The target is an I78 family peptidase inhibitor from Sphingomonas.

Target sequence: MLWLLVLAAMPQEEVGPQEDAGVCAAGQAEVLVGERYRRGVPTRAKRLSGARTVRVMWPGQMVTMDFREDRINVRVDYRRRIVAVRCG

Starting minibinder: QEEILDKAERVVDKNDDESFDKEVFSVVNEIMEVAGLSPEEFREKVRELLGGLSVAVAYSAIFFLEPNLSEEQLQILIDVVLELQ

The predicted pose of the binder on its target:
Amino acid sequence: MLWLLVLAAMPQEEVGPQEDAGVCAAGQAEVLVGERYRRGVPTRAKRLSGARTVRVMWPGQMVTMDFREDRINVRVDYRRRIVAVRCG
Amino acid sequence: QEEILDKAERVVDKNDDESFDKEVFSVVNEIMEVAGLSPEEFREKVRELLGGLSVAVAYSAIFFLEPNLSEEQLQILIDVVLELQ
């Protein structure tokens, strides 16, 4: 009886973007938009999105037009601000 | 590797102006254009690209390239920067 009560009293884990390892979901990573780019942003972007890889897009950088479902893209402007975060 | 990345970040923080950023992003983009080469060719091209640049630009390139390079390429970049100063 006590074990059933403990299991029933445990709240479900707060859902993070990590439920399916590697599949990108951008929603939580949108908190990065507006921040200055700094060390740790790639790790935070992957953690918040669940993506396996990150691509940071610097101003003037040519990037492939491919689509990767396991990649989070972080776009940065010339003043080092994060202006967009998108899966692909 | 961590100590060099910490230093690179401090260099970037000390050089917070638009003209510096444009210079750094220019070389960052050139290095990314050669990232598909073999490790040996990548090393040679990176040496050429960084060889005339200030120490501040070279360290800042490490900071901005870190997320887009493999571990091997990042180590090559770090090795070249240390050789050139």

Every structure here is a model, and every effect on binding is an estimate that no experiment has tested.

## Positions 18 and 68

We begin with two edits to the binder, tyrosine in place of Glu18 and glutamate in place of Asn68. Together, they appear to disfavor binding strongly in the prediction. Tyr18 gains packing against target Tyr78, and Glu68 keeps the hydrogen bond to the backbone of target Val56. But binder Phe64 loses its backbone hydrogen bond to target Trp58, perhaps because the longer residue at 68 shifts their shared helix. The starting design remains our template, the best so far.

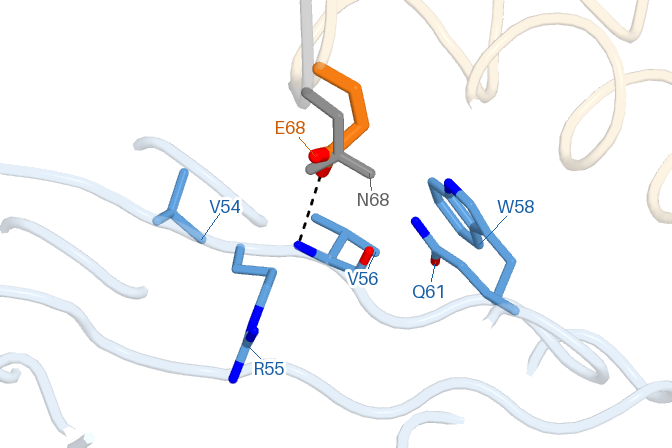
Glutamate in place of Asn68 near target Val56 and Trp58, with the old side chain gray, the new one orange and the target blue. Dashes in these pictures mark polar contacts in a single prediction; only those that persist from model to model count as bonds in the text.

## Positions 12 and 17

With glutamate in place of both Val12 and Asp17, predicted binding comes out far weaker than for the template. Glu12 adds a salt bridge to target Arg80, while position 17 loses a marginal touch on target Arg79. Meanwhile, binder Asn15 and Phe64 lose their backbone hydrogen bonds to target Arg80 and Trp58. The new charge pair may not make up for them.

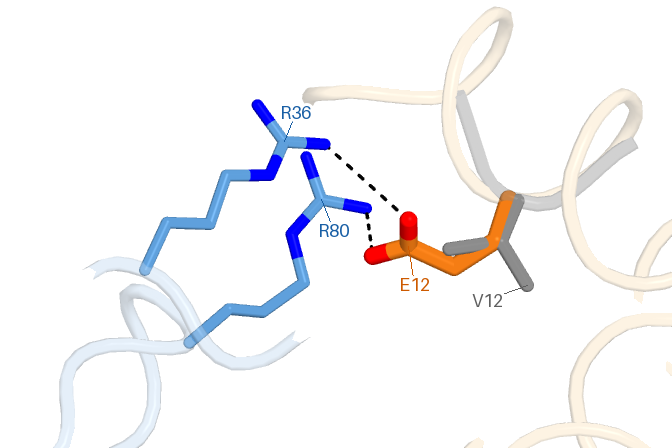
Glutamate in place of Val12, with target Arg36 and Arg80.

## Positions 25 and 29

Incorporating leucine in place of Phe25 and arginine in place of Asn29 is expected to reduce affinity sharply. In the template, Phe25 lies against target Trp58, Pro59 and Tyr78, and Asn29 hydrogen-bonds to the backbone of that proline. The mutant cannot be placed reliably on the target. Plausibly this patch needs a broad aromatic ring, though the pair alone cannot tell us.

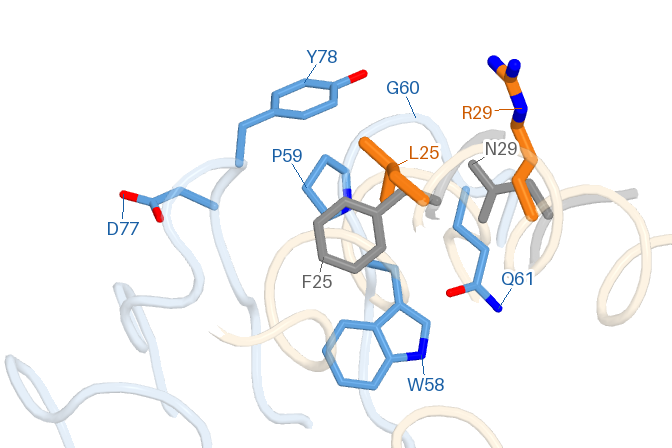
Leucine in place of Phe25 and arginine in place of Asn29, laid onto the template's pose near target Trp58, Pro59 and Tyr78.

## Position 63

For leucine in place of Phe63, predicted binding to the target is higher. The phenylalanine, in the binder's fourth helix, touches target Tyr37, Arg38 and Arg39. Leucine touches only Arg39, and binder Glu9 gains a salt bridge to target Arg38. A smaller hydrophobic side chain may let this arginine-rich loop settle more comfortably. This mutant becomes the template.

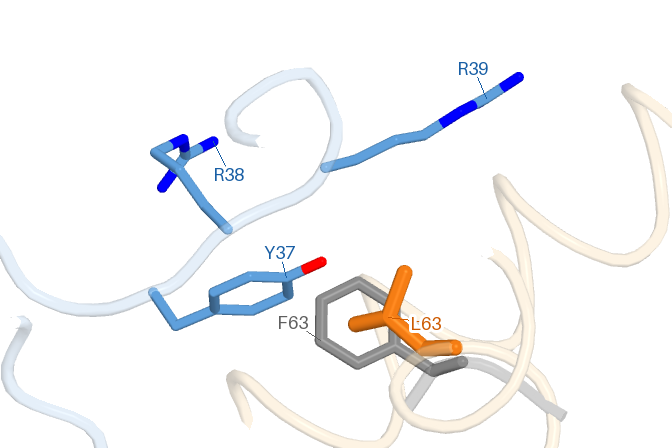
Leucine in place of Phe63, with target Tyr37, Arg38 and Arg39.

## Positions 5 and 16

The mutant with alanine in place of Leu5 and arginine in place of Asp16 has much lower predicted affinity. Leu5 rests against target Arg39, and Asp16 forms salt bridges with target Arg36 and Arg80. With both replaced, the model finds no convincing arrangement. Lost packing and a positive charge facing arginines could each be responsible.

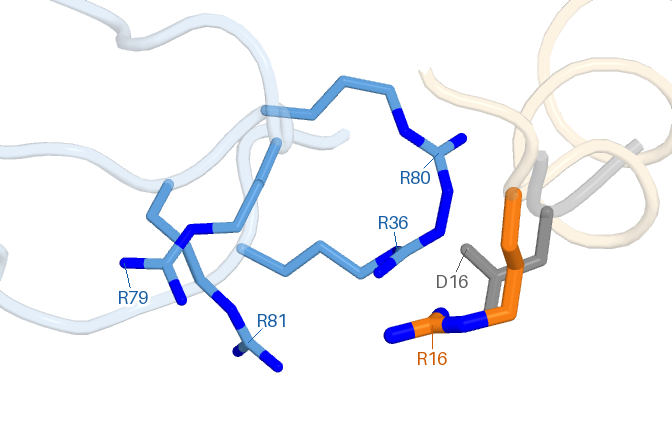
Arginine in place of Asp16, with target Arg36, Arg79, Arg80 and Arg81.

## Positions 2 and 64

Once we put aspartate in place of Glu2 and tryptophan in place of Phe64, the modeled interaction is undermined. Asp2 retains the salt bridge to target Arg39. Trp64 keeps target Tyr37 and Arg80 and reaches Val56 and Val76, but gives up both packing and a backbone hydrogen bond with target Trp58. Binder Asn29 and Met32 pick up contacts with that tryptophan. The bulkier ring may be rearranging the site, although its effect is not isolated.

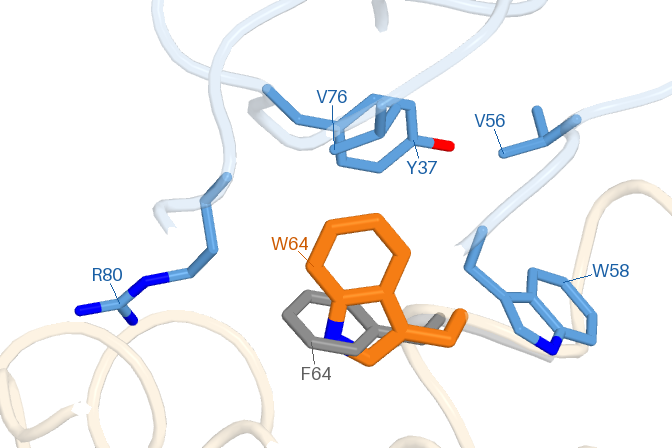
Tryptophan in place of Phe64, with target Tyr37, Val56, Trp58, Val76 and Arg80.

## Position 66

Taken on its own, aspartate in place of Glu66 appears to disfavor binding in the model. The glutamate, in the binder's fourth helix, only grazes target Pro42, and aspartate makes no lasting contact. That hardly explains the result. Aspartate's poorer fit to helices is one possibility.

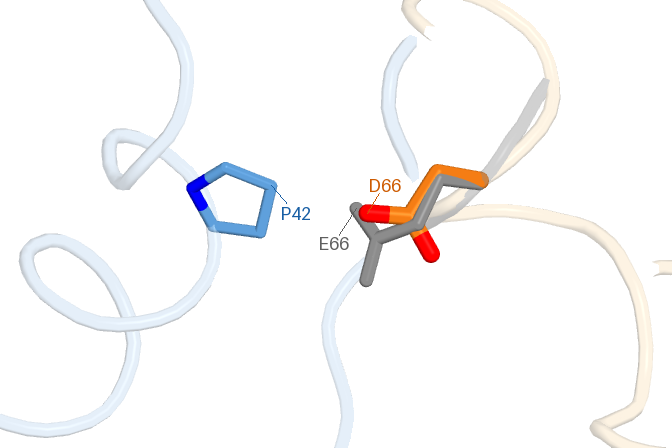
Aspartate in place of Glu66, with target Pro42.

## Position 64

With tyrosine in place of Phe64, predicted binding comes out about equal to the template's. The ring still sits against target Tyr37 and Trp58, and the backbone hydrogen bond to Trp58 survives. Packing against target Arg80 gives way to a hydrogen bond, apparently an even trade. We keep phenylalanine.

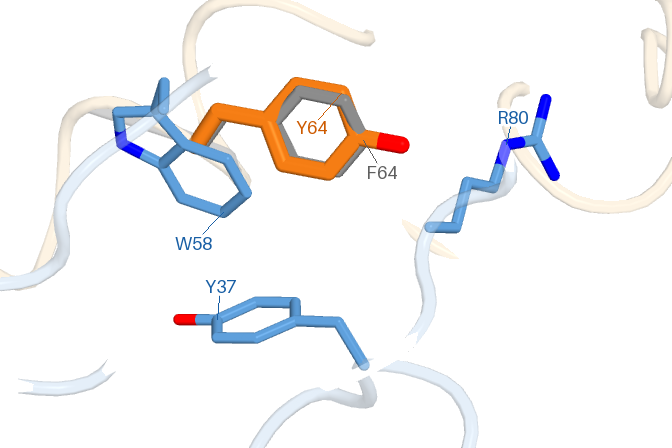
Tyrosine in place of Phe64, with target Tyr37, Trp58 and Arg80.

## Positions 21 and 68

Incorporating methionine in place of Asp21 and glutamine in place of Asn68 is expected to reduce affinity. Met21 packs against target Tyr78 but cannot keep the salt bridge to target Arg80. Gln68 holds the backbone of target Val56 and also touches Trp58. Binder Asp13 gains salt bridges to target Arg38 and Arg80, yet binder Val12 and Phe64 lose their backbone hydrogen bonds. Either edit could be at fault.

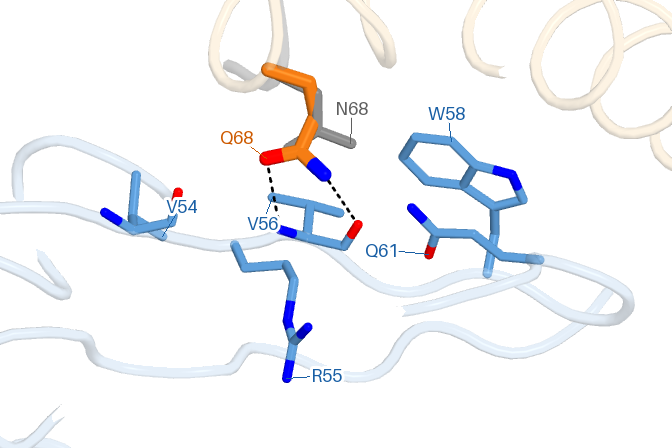
Glutamine in place of Asn68, with target Val56, Trp58 and their neighbors.

## Position 67

For methionine in place of Pro67, predicted binding is much lower. Proline nestles against target Pro42 and Val56. Methionine keeps Pro42 but exchanges Val56 for Val54, and binder Phe25 now touches target Arg80. The compact, rigid proline probably supplies a local shape that a long, flexible chain cannot.

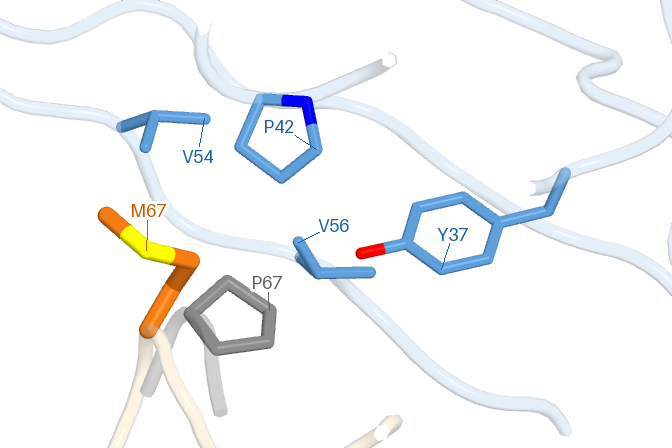
Methionine in place of Pro67, with target Tyr37, Pro42, Val54 and Val56.

## Positions 22 and 29

The mutant with arginine in place of both Lys22 and Asn29 is predicted to be affinity-neutral. Arg22 reaches target Tyr78, where the template's lysine has no stable contact. Arg29 exchanges contacts with target Pro59 and Gln61 for packing against Gly60, and binder Asp16 loses its bridge to target Arg80. The template stands. Since Arg29 is tolerated here, Leu25 looks the likelier cause of the earlier drop.

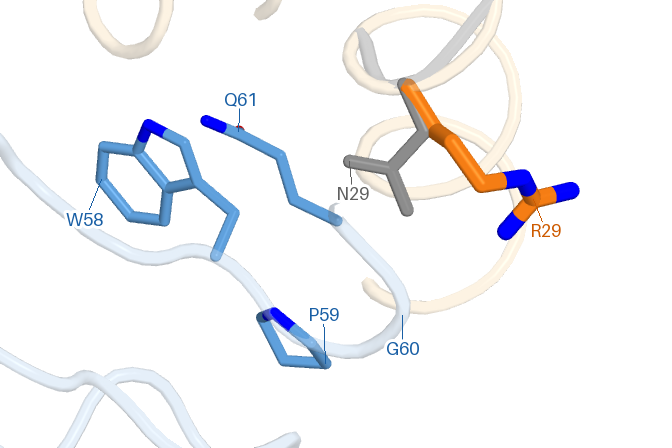
Arginine in place of Asn29, with target Trp58, Pro59, Gly60 and Gln61.

## Position 17

Once we put threonine in place of Asp17, the modeled interaction is essentially preserved. Neither side chain in this binder loop holds on to the target, so this particular charge seems dispensable. The edit is not carried forward.

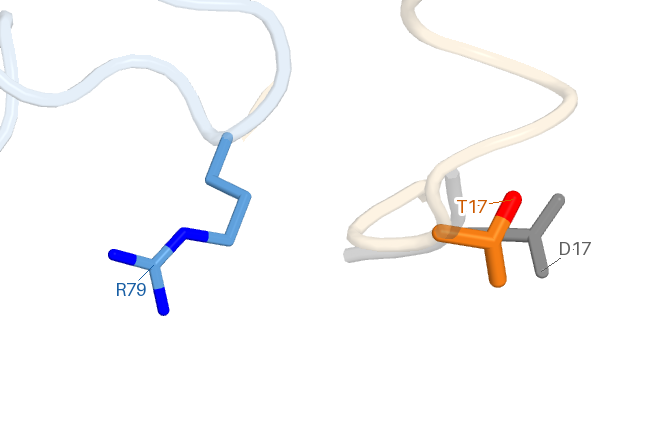
Threonine in place of Asp17, with target Arg79.

## Position 68

Taken on its own, histidine in place of Asn68 appears to disfavor binding strongly in the model. Histidine keeps the hydrogen bond to target Val56 and adds packing against Arg55, Val56 and Trp58. But binder Phe64 again loses its backbone hydrogen bond to target Trp58. All three larger residues at 68 show this loss, which suggests that asparagine's small size matters.

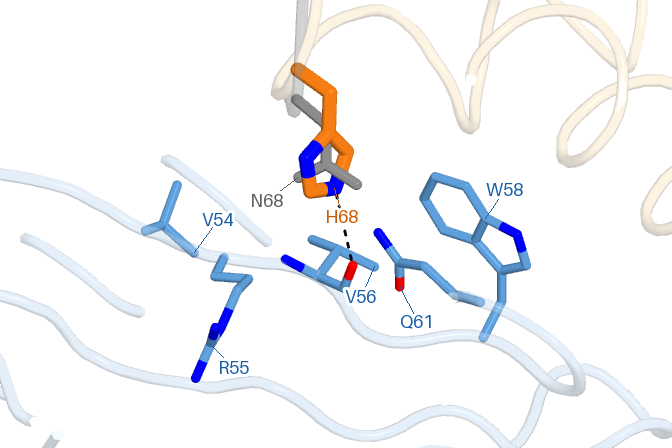
Histidine in place of Asn68, with target Arg55, Val56, Trp58 and their neighbors.

## Positions 18 and 25

With lysine in place of Glu18 and glutamate in place of Phe25, predicted binding comes out far weaker. Glu18 has no persistent contact in the template, whereas Phe25 covers target Trp58, Pro59 and Tyr78. The mutant has no trustworthy bound position. A charge on that hydrophobic patch is the likely problem, though the lysine may contribute.

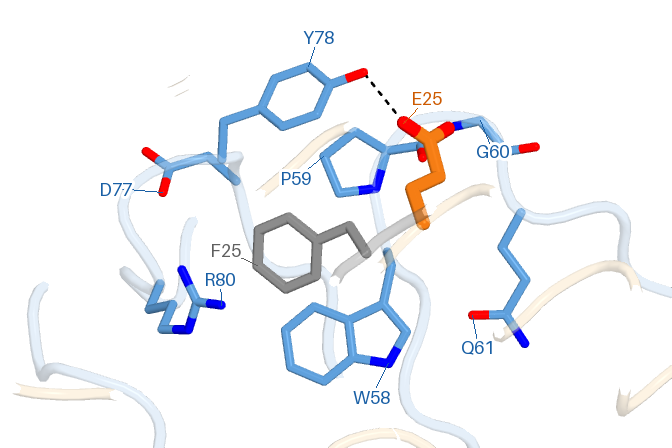
Glutamate in place of Phe25, with target Trp58, Pro59, Tyr78 and their neighbors.

## Positions 15 and 21

Incorporating tyrosine in place of Asn15 and arginine in place of Asp21 is expected to reduce affinity greatly. Tyr15 loses asparagine's light touch on target Arg80. Arg21 finds the backbone of target Tyr78 and packs against Arg79, but the salt bridge to Arg80 goes. Binder Asp13 takes up that pairing, while binder Val12 loses its backbone hydrogen bond to the same arginine. Both edits may disturb the hold on Arg80.

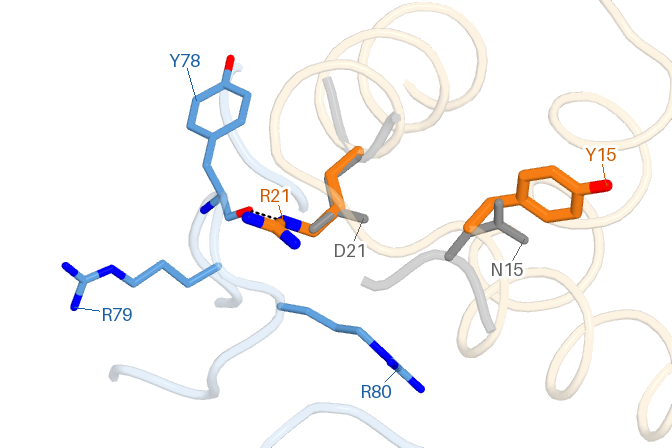
Arginine in place of Asp21 and tyrosine in place of Asn15, with target Tyr78, Arg79 and Arg80.

## Position 15

For glycine in place of Asn15, predicted binding is much lower. Both residues merely brush target Arg80, so contacts offer no explanation. Asparagine may help shape this binder loop in a way that neither glycine nor tyrosine does.

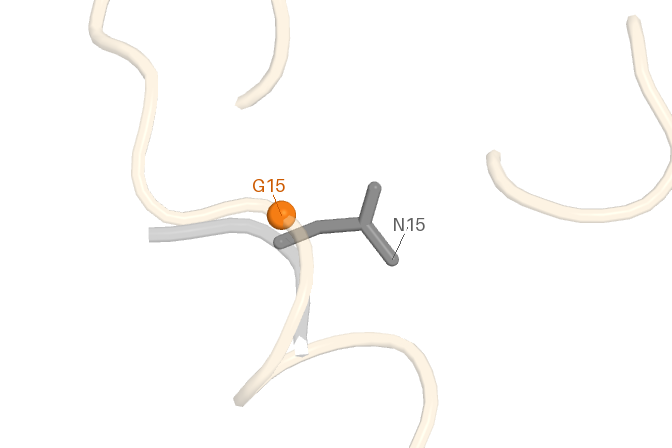
Glycine in place of Asn15, with no target residue close enough to be drawn.

## Positions 25 and 58

The mutant with tyrosine in place of Phe25 and methionine in place of the binder's Ala58 has higher predicted affinity. Tyr25 keeps the packing against target Trp58, Pro59 and Tyr78, and adds hydrogen bonds to the backbone of target Asp77 and Arg80. Those may outweigh what is lost: binder Glu9's hydrogen bond to target Arg39, and Asp16's salt bridge and Asp21's packing with target Arg80. Position 58 stays clear of the target, but could act through the fold, so we cannot credit tyrosine alone. Both edits are kept.

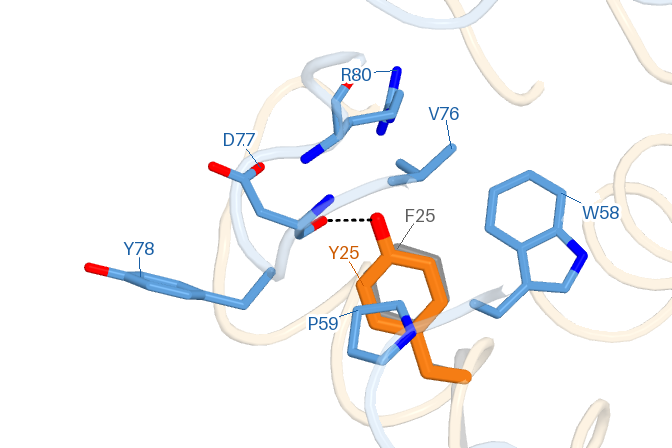
Tyrosine in place of Phe25, with target Trp58, Pro59, Asp77, Tyr78 and Arg80.

## What the target wants

That mutant is the best overall. It carries Tyr25, Met58 and Leu63, and is predicted to bind far better than the starting design, with a confidently modeled interface.

Final sequence: QEEILDKAERVVDKNDDESFDKEVYSVVNEIMEVAGLSPEEFREKVRELLGGLSVAVMYSAILFLEPNLSEEQLQILIDVVLELQ

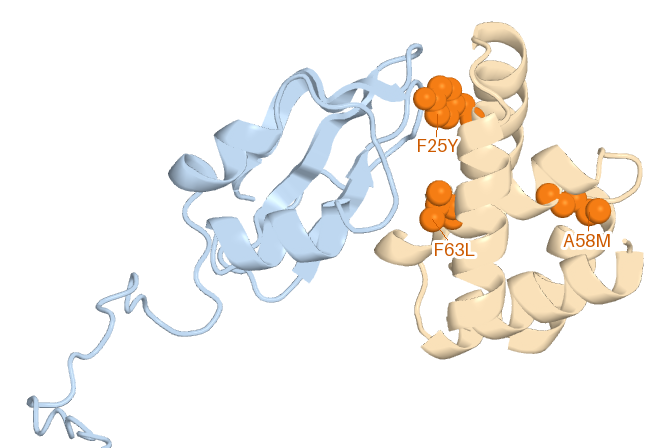
The final complex, with the target pale blue, the binder pale orange and side chains that differ from the start as orange spheres.

The predictions favor two aromatic anchors around target Trp58. At binder position 25, they favor a ring, with tyrosine also reaching the target's backbone. At 64, phenylalanine or tyrosine serves. Nearby, they favor compact residues: leucine at 63, proline at 67 and asparagine at 68.

Around those anchors, the best design meets arginines with acids. Binder Glu2 and Asp6 pair with target Arg39, Asp16 with Arg36, and Asp21 with Arg80. Binder Val12 and Asn15 add backbone hydrogen bonds to Arg80.

The predictions argue against losing the ring at 25, enlarging 67 or 68, replacing Asn15 or shortening Glu66. On the evidence of paired edits only, they also discourage tryptophan at 64 and positive charge at 16 or 21. Above all, added contacts tend not to help when existing backbone hydrogen bonds are lost with nothing comparable in their place.